# Editing a nanobody against a Haloarcula STAS/SEC14 domain-containing protein

A phenylalanine stood out as the only aromatic residue of a largely helical site on the target, a STAS/SEC14 domain-containing protein from unclassified Haloarcula. All structures and binding effects described here were computed rather than measured.

Target sequence: MSATESVQNWDVRIEDNTVVVELPENIKFDQQTGEKINQQFFVATGQTHVESVLTLLRVEEPLSSGLFEEVKRGANKAAVDGATRWAIYFQEKIKGMAFESNIEGLETKVFENEQRARDWVY

Starting nanobody: QVQLVESGGGLVQAGGSLRLSCAASGYTFSIEVMGWFRQAPGKEREGVAAMYLEEGFALYADSVKGRFTISRDKGKNTVYLQMDSLKPEDTATYYCAADWLDSYDIWEKQWGQGTQVTVSS

Folding the sequences together gives this model.
Amino acid sequence: MSATESVQNWDVRIEDNTVVVELPENIKFDQQTGEKINQQFFVATGQTHVESVLTLLRVEEPLSSGLFEEVKRGANKAAVDGATRWAIYFQEKIKGMAFESNIEGLETKVFENEQRARDWVY
Amino acid sequence: QVQLVESGGGLVQAGGSLRLSCAASGYTFSIEVMGWFRQAPGKEREGVAAMYLEEGFALYADSVKGRFTISRDKGKNTVYLQMDSLKPEDTATYYCAADWLDSYDIWEKQWGQGTQVTVSS
């Protein structure tokens, strides 16, 4: 197998009327990864009667500044497609607040408890 | 101005097949996502299938998985919906939609006029 093959370990899925984006602890969450996630996110938010988004942001690495343009593009797409709420679960609240600050057009909340995040959007 | 031209709808017996087409024109930005939605009388519009055109990633509604296939024509902003094993509950007006980013990085969406699909028992 060539050295250029990569393994995707993040996930974009639909659970009921919610698009769920799950990013694992040991991922580099940068602009390039954000672009790849958005390719699936853009399809997911348009495919269902989307009411909400849930981001499970488990990453331990600092968020790169270049990622936030992709977050803005995602937020605008979700809003245009009809989503009204975006919950963000993040272990470190400061990172969640930075992520949240780039989301416009829908109500957003950051949670330090995953079940509370899920309860707010489901 | 983006225009979407749909074709291929009609009347078909249950178990039959139809192929819908949607061609986009008049765009000044690359169309990123194209897809199909449907709406039956008295019901809300629902997504059927959609595709990220450059990469070919596609999603389907659970109700049509295994029966419907979205595809695209390379080098053209055209998508197709192959509908096999049609059921009366597939009866609806089918709409094509296209999404793109404008020069301000704002998402825009355009809808087609819709094409009727009627599946008789």

Residues are numbered sequentially along each chain, without an antibody numbering scheme.

## L59->R

Binder L59, in CDR2, rested against target V43 and A44. With arginine in place, predicted binding fell sharply, and the starting nanobody remained the working design. No reliable pose emerged, possibly because a long, charged side chain suited this nonpolar patch poorly.

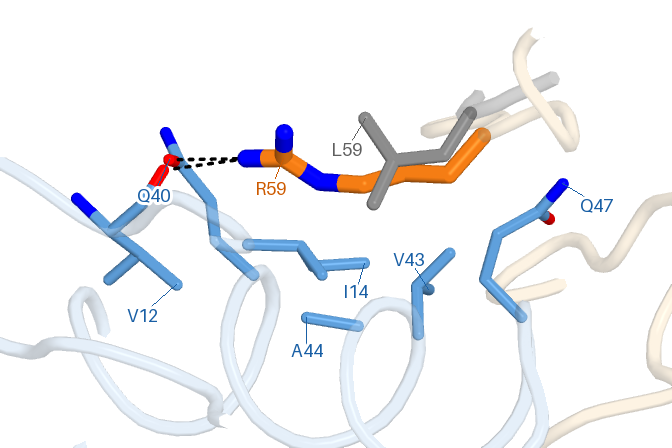
L59->R near target V43 and A44, with the old side chain gray, the new one orange and target residues blue. Here and below, any dashes link polar atoms that lie close in one sampled model; a bond that most other predictions lack is treated as absent in the text.

## E54->D + W107->F

Binder E54 in CDR2 had no stable contact. W107 in CDR3 lay against target F42, N76 and K77 and hydrogen-bonded to the R73 backbone. The predicted effect on binding was favorable, and this candidate became the working design.

F107 kept the packing and a backbone hydrogen bond to target N76 but, lacking the indole NH, lost the bond to R73. Binder Y52 gained contact with target F42. A smaller ring may have let the surfaces settle together, although neither edit was isolated.

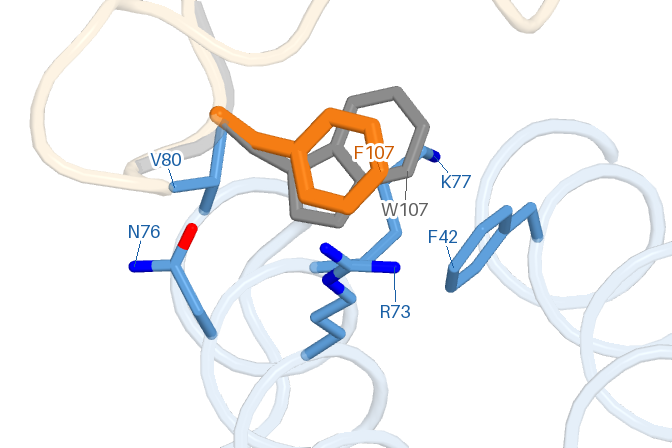
W107->F beside target F42, R73, N76 and K77.

## I106->L

Binder I106, a CDR3 residue touching target N76, was changed to leucine. What followed was an enhancement of predicted binding, and the edit was carried forward. Leucine touched the same residue, so the contacts did not explain the gain. Moving the branch point away from the backbone may have eased the loop's conformation.

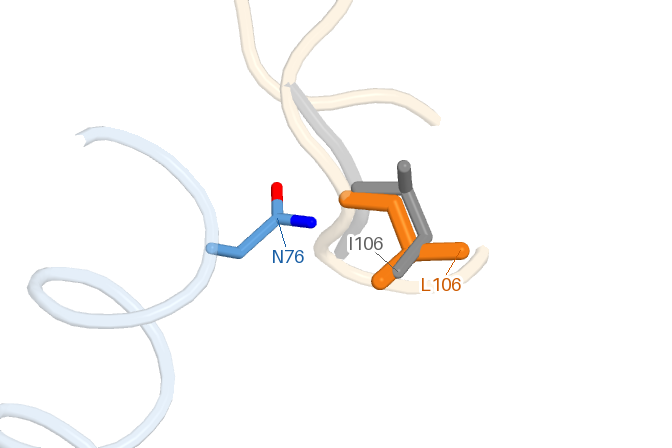
I106->L beside target N76.

## E55->R + L101->F

Binder E55 in CDR2 leaned on target Q39, while L101 in CDR3 grazed target R73. With both edits in place, modelled binding dropped steeply, and neither was kept. The complex could not be placed with confidence. The charge reversal, the bulkier ring or both could have been responsible.

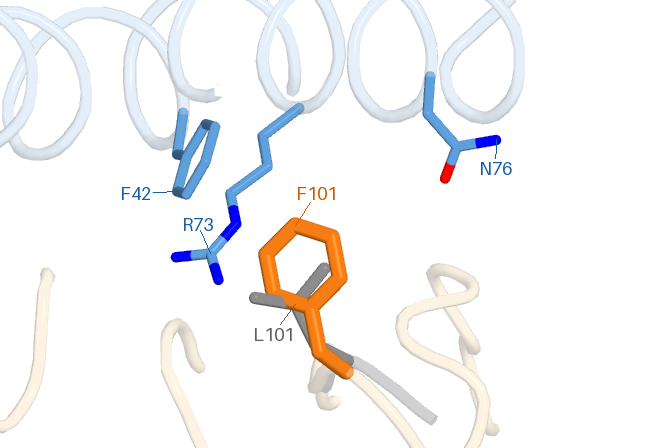
L101->F near target F42, R73 and N76.

## F57->Y + D105->N + F107->W

Binder F57 in CDR2 covered target Q40 and V43. In CDR3, D105 formed a salt bridge with target R73, and F107 met target F42 and K77. The computed effect on binding was roughly neutral, leaving the working design unchanged.

Y57 kept both partners. N105 gave up the salt bridge but also removed a negative charge near target E69, and W107 added contacts that included target V80 and the R73 backbone. Gains and losses may have cancelled.

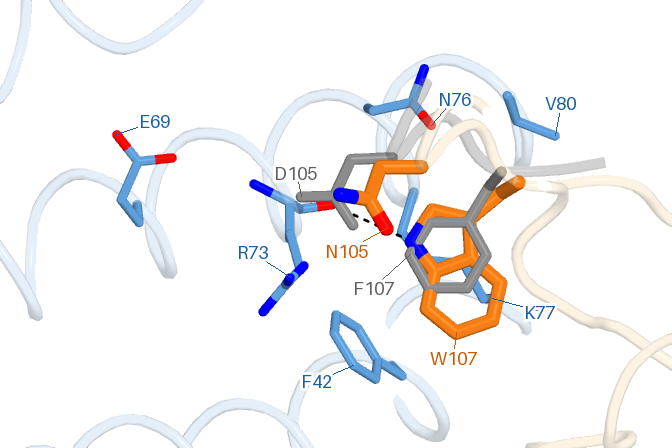
F107->W and D105->N with target F42, E69, R73 and V80.

## E32->K + E55->D

This candidate changed binder E32, a CDR1 residue without a steady partner, and shortened E55, which touched target Q39. The predicted consequence was impaired binding, and the pair was dropped. K32 found no stable contact either, and D55 only brushed Q39, suggesting that aspartate lacked the necessary reach.

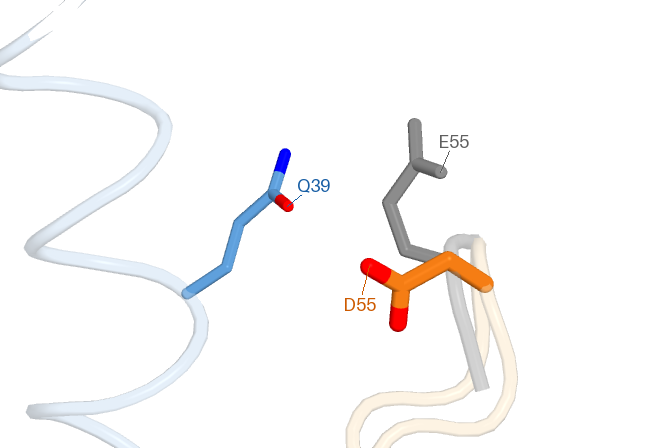
E55->D beside target Q39.

## E55->D

Binder E55, lying against target Q39, was next shortened alone. With this edit in place, predicted binding fell, and glutamate was retained. Contact with Q39 again became marginal. Since the charge was unchanged, the missing methylene probably mattered, and it could have accounted for the preceding result too.

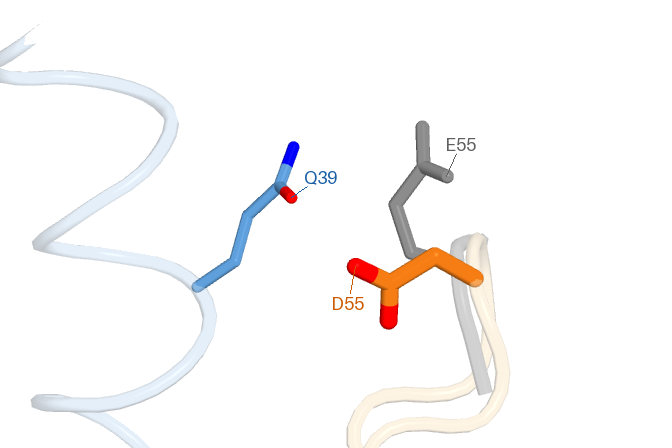
The single edit E55->D with target Q39.

## V33->T

Binder V33 in CDR1 sat against target F42 and V43. The effect of threonine on modelled binding was detrimental, so the working design kept valine. T33 held F42 but lost V43, and several framework contacts shifted. In this setting, replacing a methyl with a hydroxyl may have loosened the nonpolar packing.

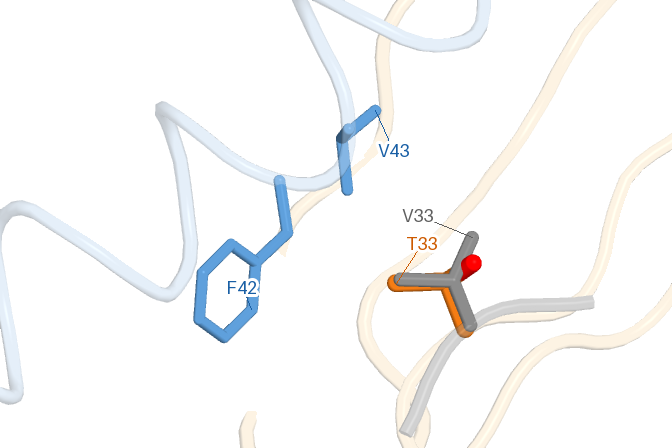
V33->T against target F42 and V43.

## E32->K + V33->T + Y52->S

The binder was changed at E32, which lacked a stable contact, at V33, which touched target F42 and V43, and at CDR2 residue Y52, which lay on target Q39 and F42. Enhanced binding was predicted, and all three edits entered the working design.

S52 hydrogen-bonded to target Q39, K32 reached F42, and T33 held both F42 and V43. Removing the large tyrosine may have made room for CDR1 to settle. Threonine had been unfavorable alone, so its neighbors apparently either altered or outweighed its effect.

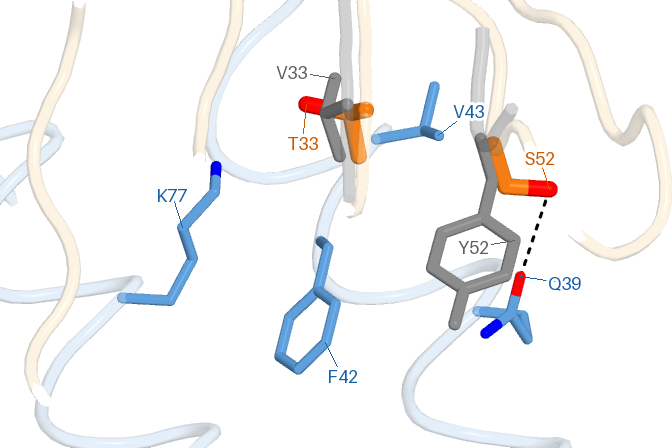
Y52->S and V33->T with target Q39, F42 and V43.

## F57->N + L101->Q

Binder F57 covered target Q40 and V43, and L101 lightly touched target R73. With two polar amides in their place, predicted binding fell greatly, and the candidate was set aside. No dependable pose was found. Loss of hydrophobic surface was a plausible cause, but the two edits could not be separated.

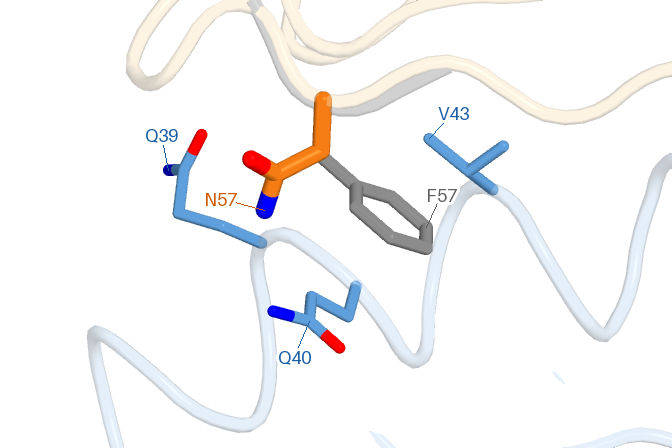
F57->N, overlaid on the earlier design's pose, near target Q39, Q40 and V43.

## K32->S + T33->I + D99->Y

Binder K32 touched target F42, T33 touched F42 and V43, and D99 in CDR3 formed a salt bridge with target K77 while lying near D81. The computed effect on binding was strongly detrimental, and no edit was retained.

I33 kept its partners, but S32 lost F42. Y99 lay against K77 and hydrogen-bonded to D81. Relieving the repulsion between the two aspartates apparently did not offset the other changes, among them the lost salt bridge.

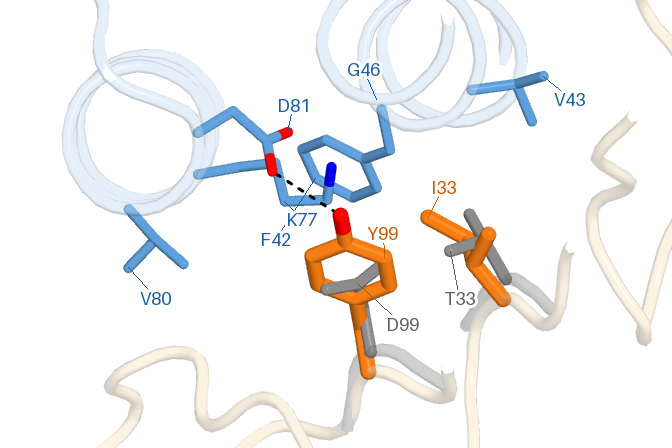
D99->Y and T33->I with target F42, V43, K77 and D81.

## L101->S

Binder L101, in only glancing contact with target R73, became serine. A large impairment of predicted binding followed, and leucine stayed. S101 had no steady partner, and binder S52 lost its hydrogen bond to target Q39. Leucine's slight contact hardly explained so large an effect, and it may instead have supported the shape of CDR3.

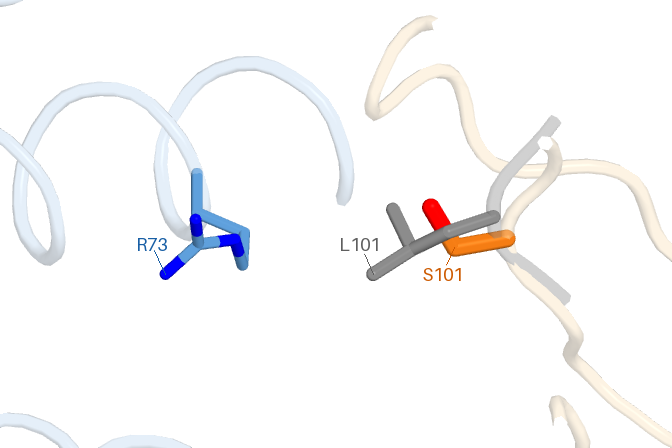
L101->S near target R73.

## L101->Q + F107->Q

Binder L101 skimmed target R73, and F107 nestled among target F42, N76 and K77. With glutamine at both positions, expected binding fell sharply, and the working design stood. The model gave no trustworthy pose. Losing the aromatic ring probably hurt, although the serine result suggested that removing L101 might have sufficed.

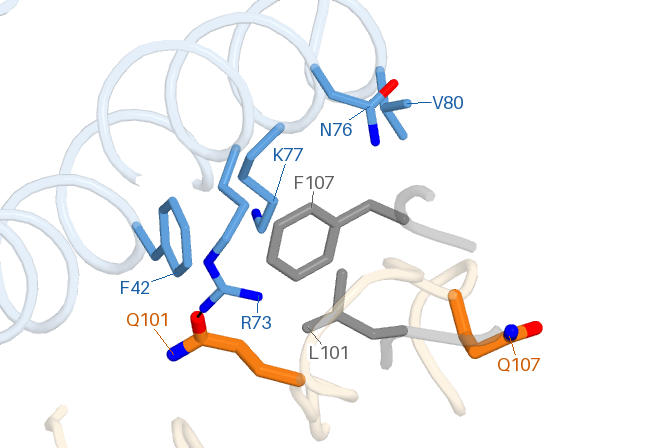
F107->Q and L101->Q near target F42, R73, N76 and K77.

## A50->K + M51->Q + L59->Y

In the binder's CDR2, A50 grazed target V43 and Q47, M51 grazed V43, and L59 rested on V43, A44 and Q47. The effect on predicted binding was severely detrimental, and the edits were discarded.

K50 brought a positive charge near target K77, while Q51 still brushed V43. Y59 met target I14 and Q47 but left V43 and A44. Both repulsion and displaced packing may have contributed.

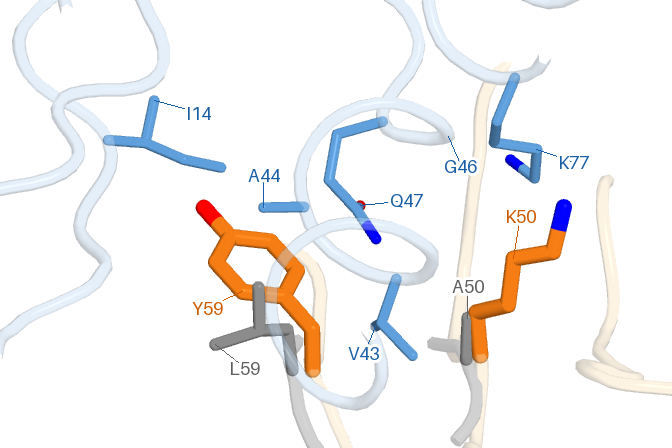
L59->Y and A50->K with target I14, V43, A44, Q47 and K77.

## K32->L + S52->L + D105->Q

The binder was edited at K32, which touched target F42, at S52, which hydrogen-bonded to target Q39, and at D105, which paired with target R73. What followed was a major impairment of modelled binding, and the candidate was not adopted.

L32 had no stable contact, L52 touched Q39 and V43 without the hydrogen bond, and Q105 only skirted R73 and N76. The added hydrophobicity seemed a poor substitute for the lost interactions.

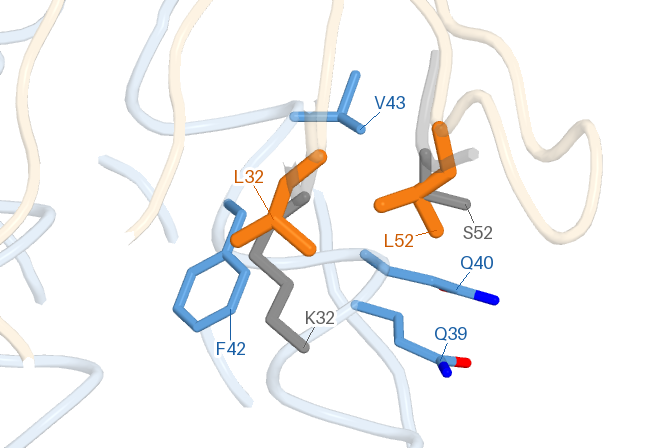
S52->L and K32->L near target Q39, F42 and V43.

## D99->E + L106->I

Binder D99 lay against target K77 in a salt bridge, and L106 now only brushed target N76. With these conservative edits in place, computed binding dropped steeply, and neither was kept.

E99 preserved the bridge but not the packing. Binder K32 lost target F42, S52 lost its bond to Q39, and F107 no longer packed against N76. The longer acid may have displaced the interface, though isoleucine had already been the less favored residue at 106.

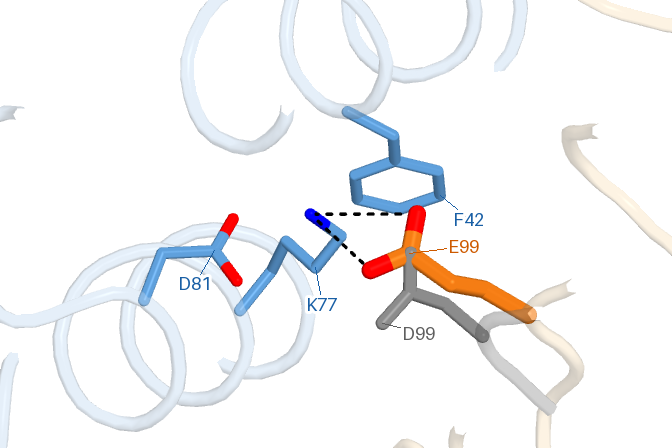
D99->E with target F42, K77 and D81.

## T33->V + S52->Y + F107->W

Binder T33 touched target F42 and V43, S52 bonded to target Q39, and F107 met target F42, N76 and K77. Restoring the starting residues had an approximately neutral effect on predicted binding, and the working design was retained.

V33 touched only V43, Y52 regained F42 as binder K32 lost it, and W107 recovered its bond to the target R73 backbone. Framework contacts also appeared, suggesting an alternative fit of similar quality.

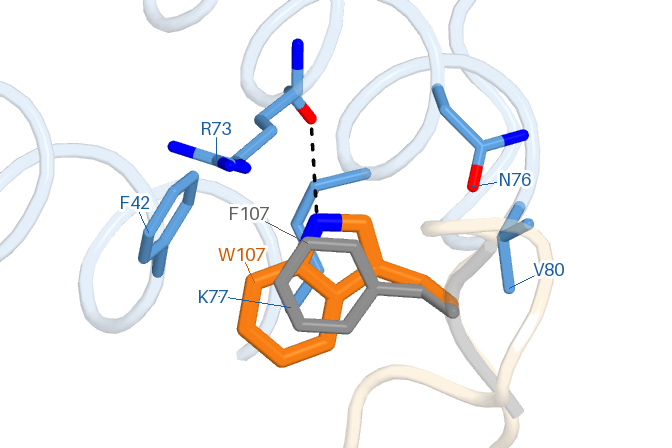
F107->W beside target F42, R73, N76 and K77.

## E32->K + V33->T + Y52->S + E54->D + I106->L + W107->F

The best design overall carried these six edits. It was predicted to bind far better than the start, with a confidently modelled interface in which binder D54 also hydrogen-bonded to target Q39.

Final sequence: QVQLVESGGGLVQAGGSLRLSCAASGYTFSIKTMGWFRQAPGKEREGVAAMSLDEGFALYADSVKGRFTISRDKGKNTVYLQMDSLKPEDTATYYCAADWLDSYDLFEKQWGQGTQVTVSS

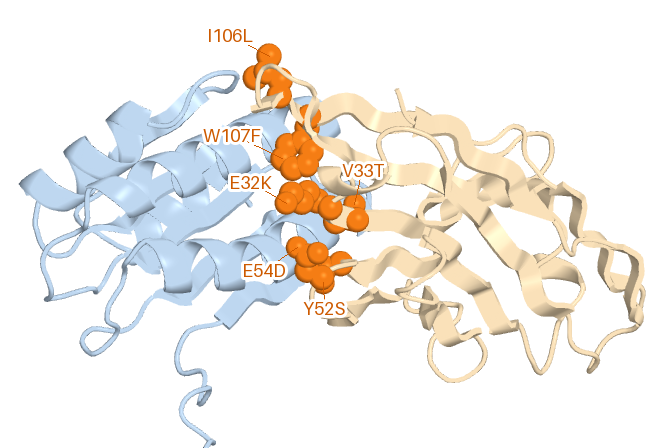
The final complex, with the target pale blue, the binder pale orange and side chains differing from the start as orange spheres.

The predictions favored hydrophobic cover for target F42, V43 and A44, supplied by aromatic rings at binder 57 and 107 and leucine at 59. K32, T33 and S52 were favored as a set, with S52, D54 and the longer E55 gathered around target Q39. In CDR3, the preferred design paired aspartates at 99 and 105 with target K77 and R73, although one candidate without the latter bridge held level. Leucines at 101 and 106 were favored despite their sparse contacts.

On the binder, the predictions argued against arginine at 59, aspartate at 55, serine at 101 and threonine at 33 without its accompanying edits. Less certainly, because the edits came in groups, they disfavored polar amides at 57 or 107, larger residues at 99, and a positive charge at 50 near target K77.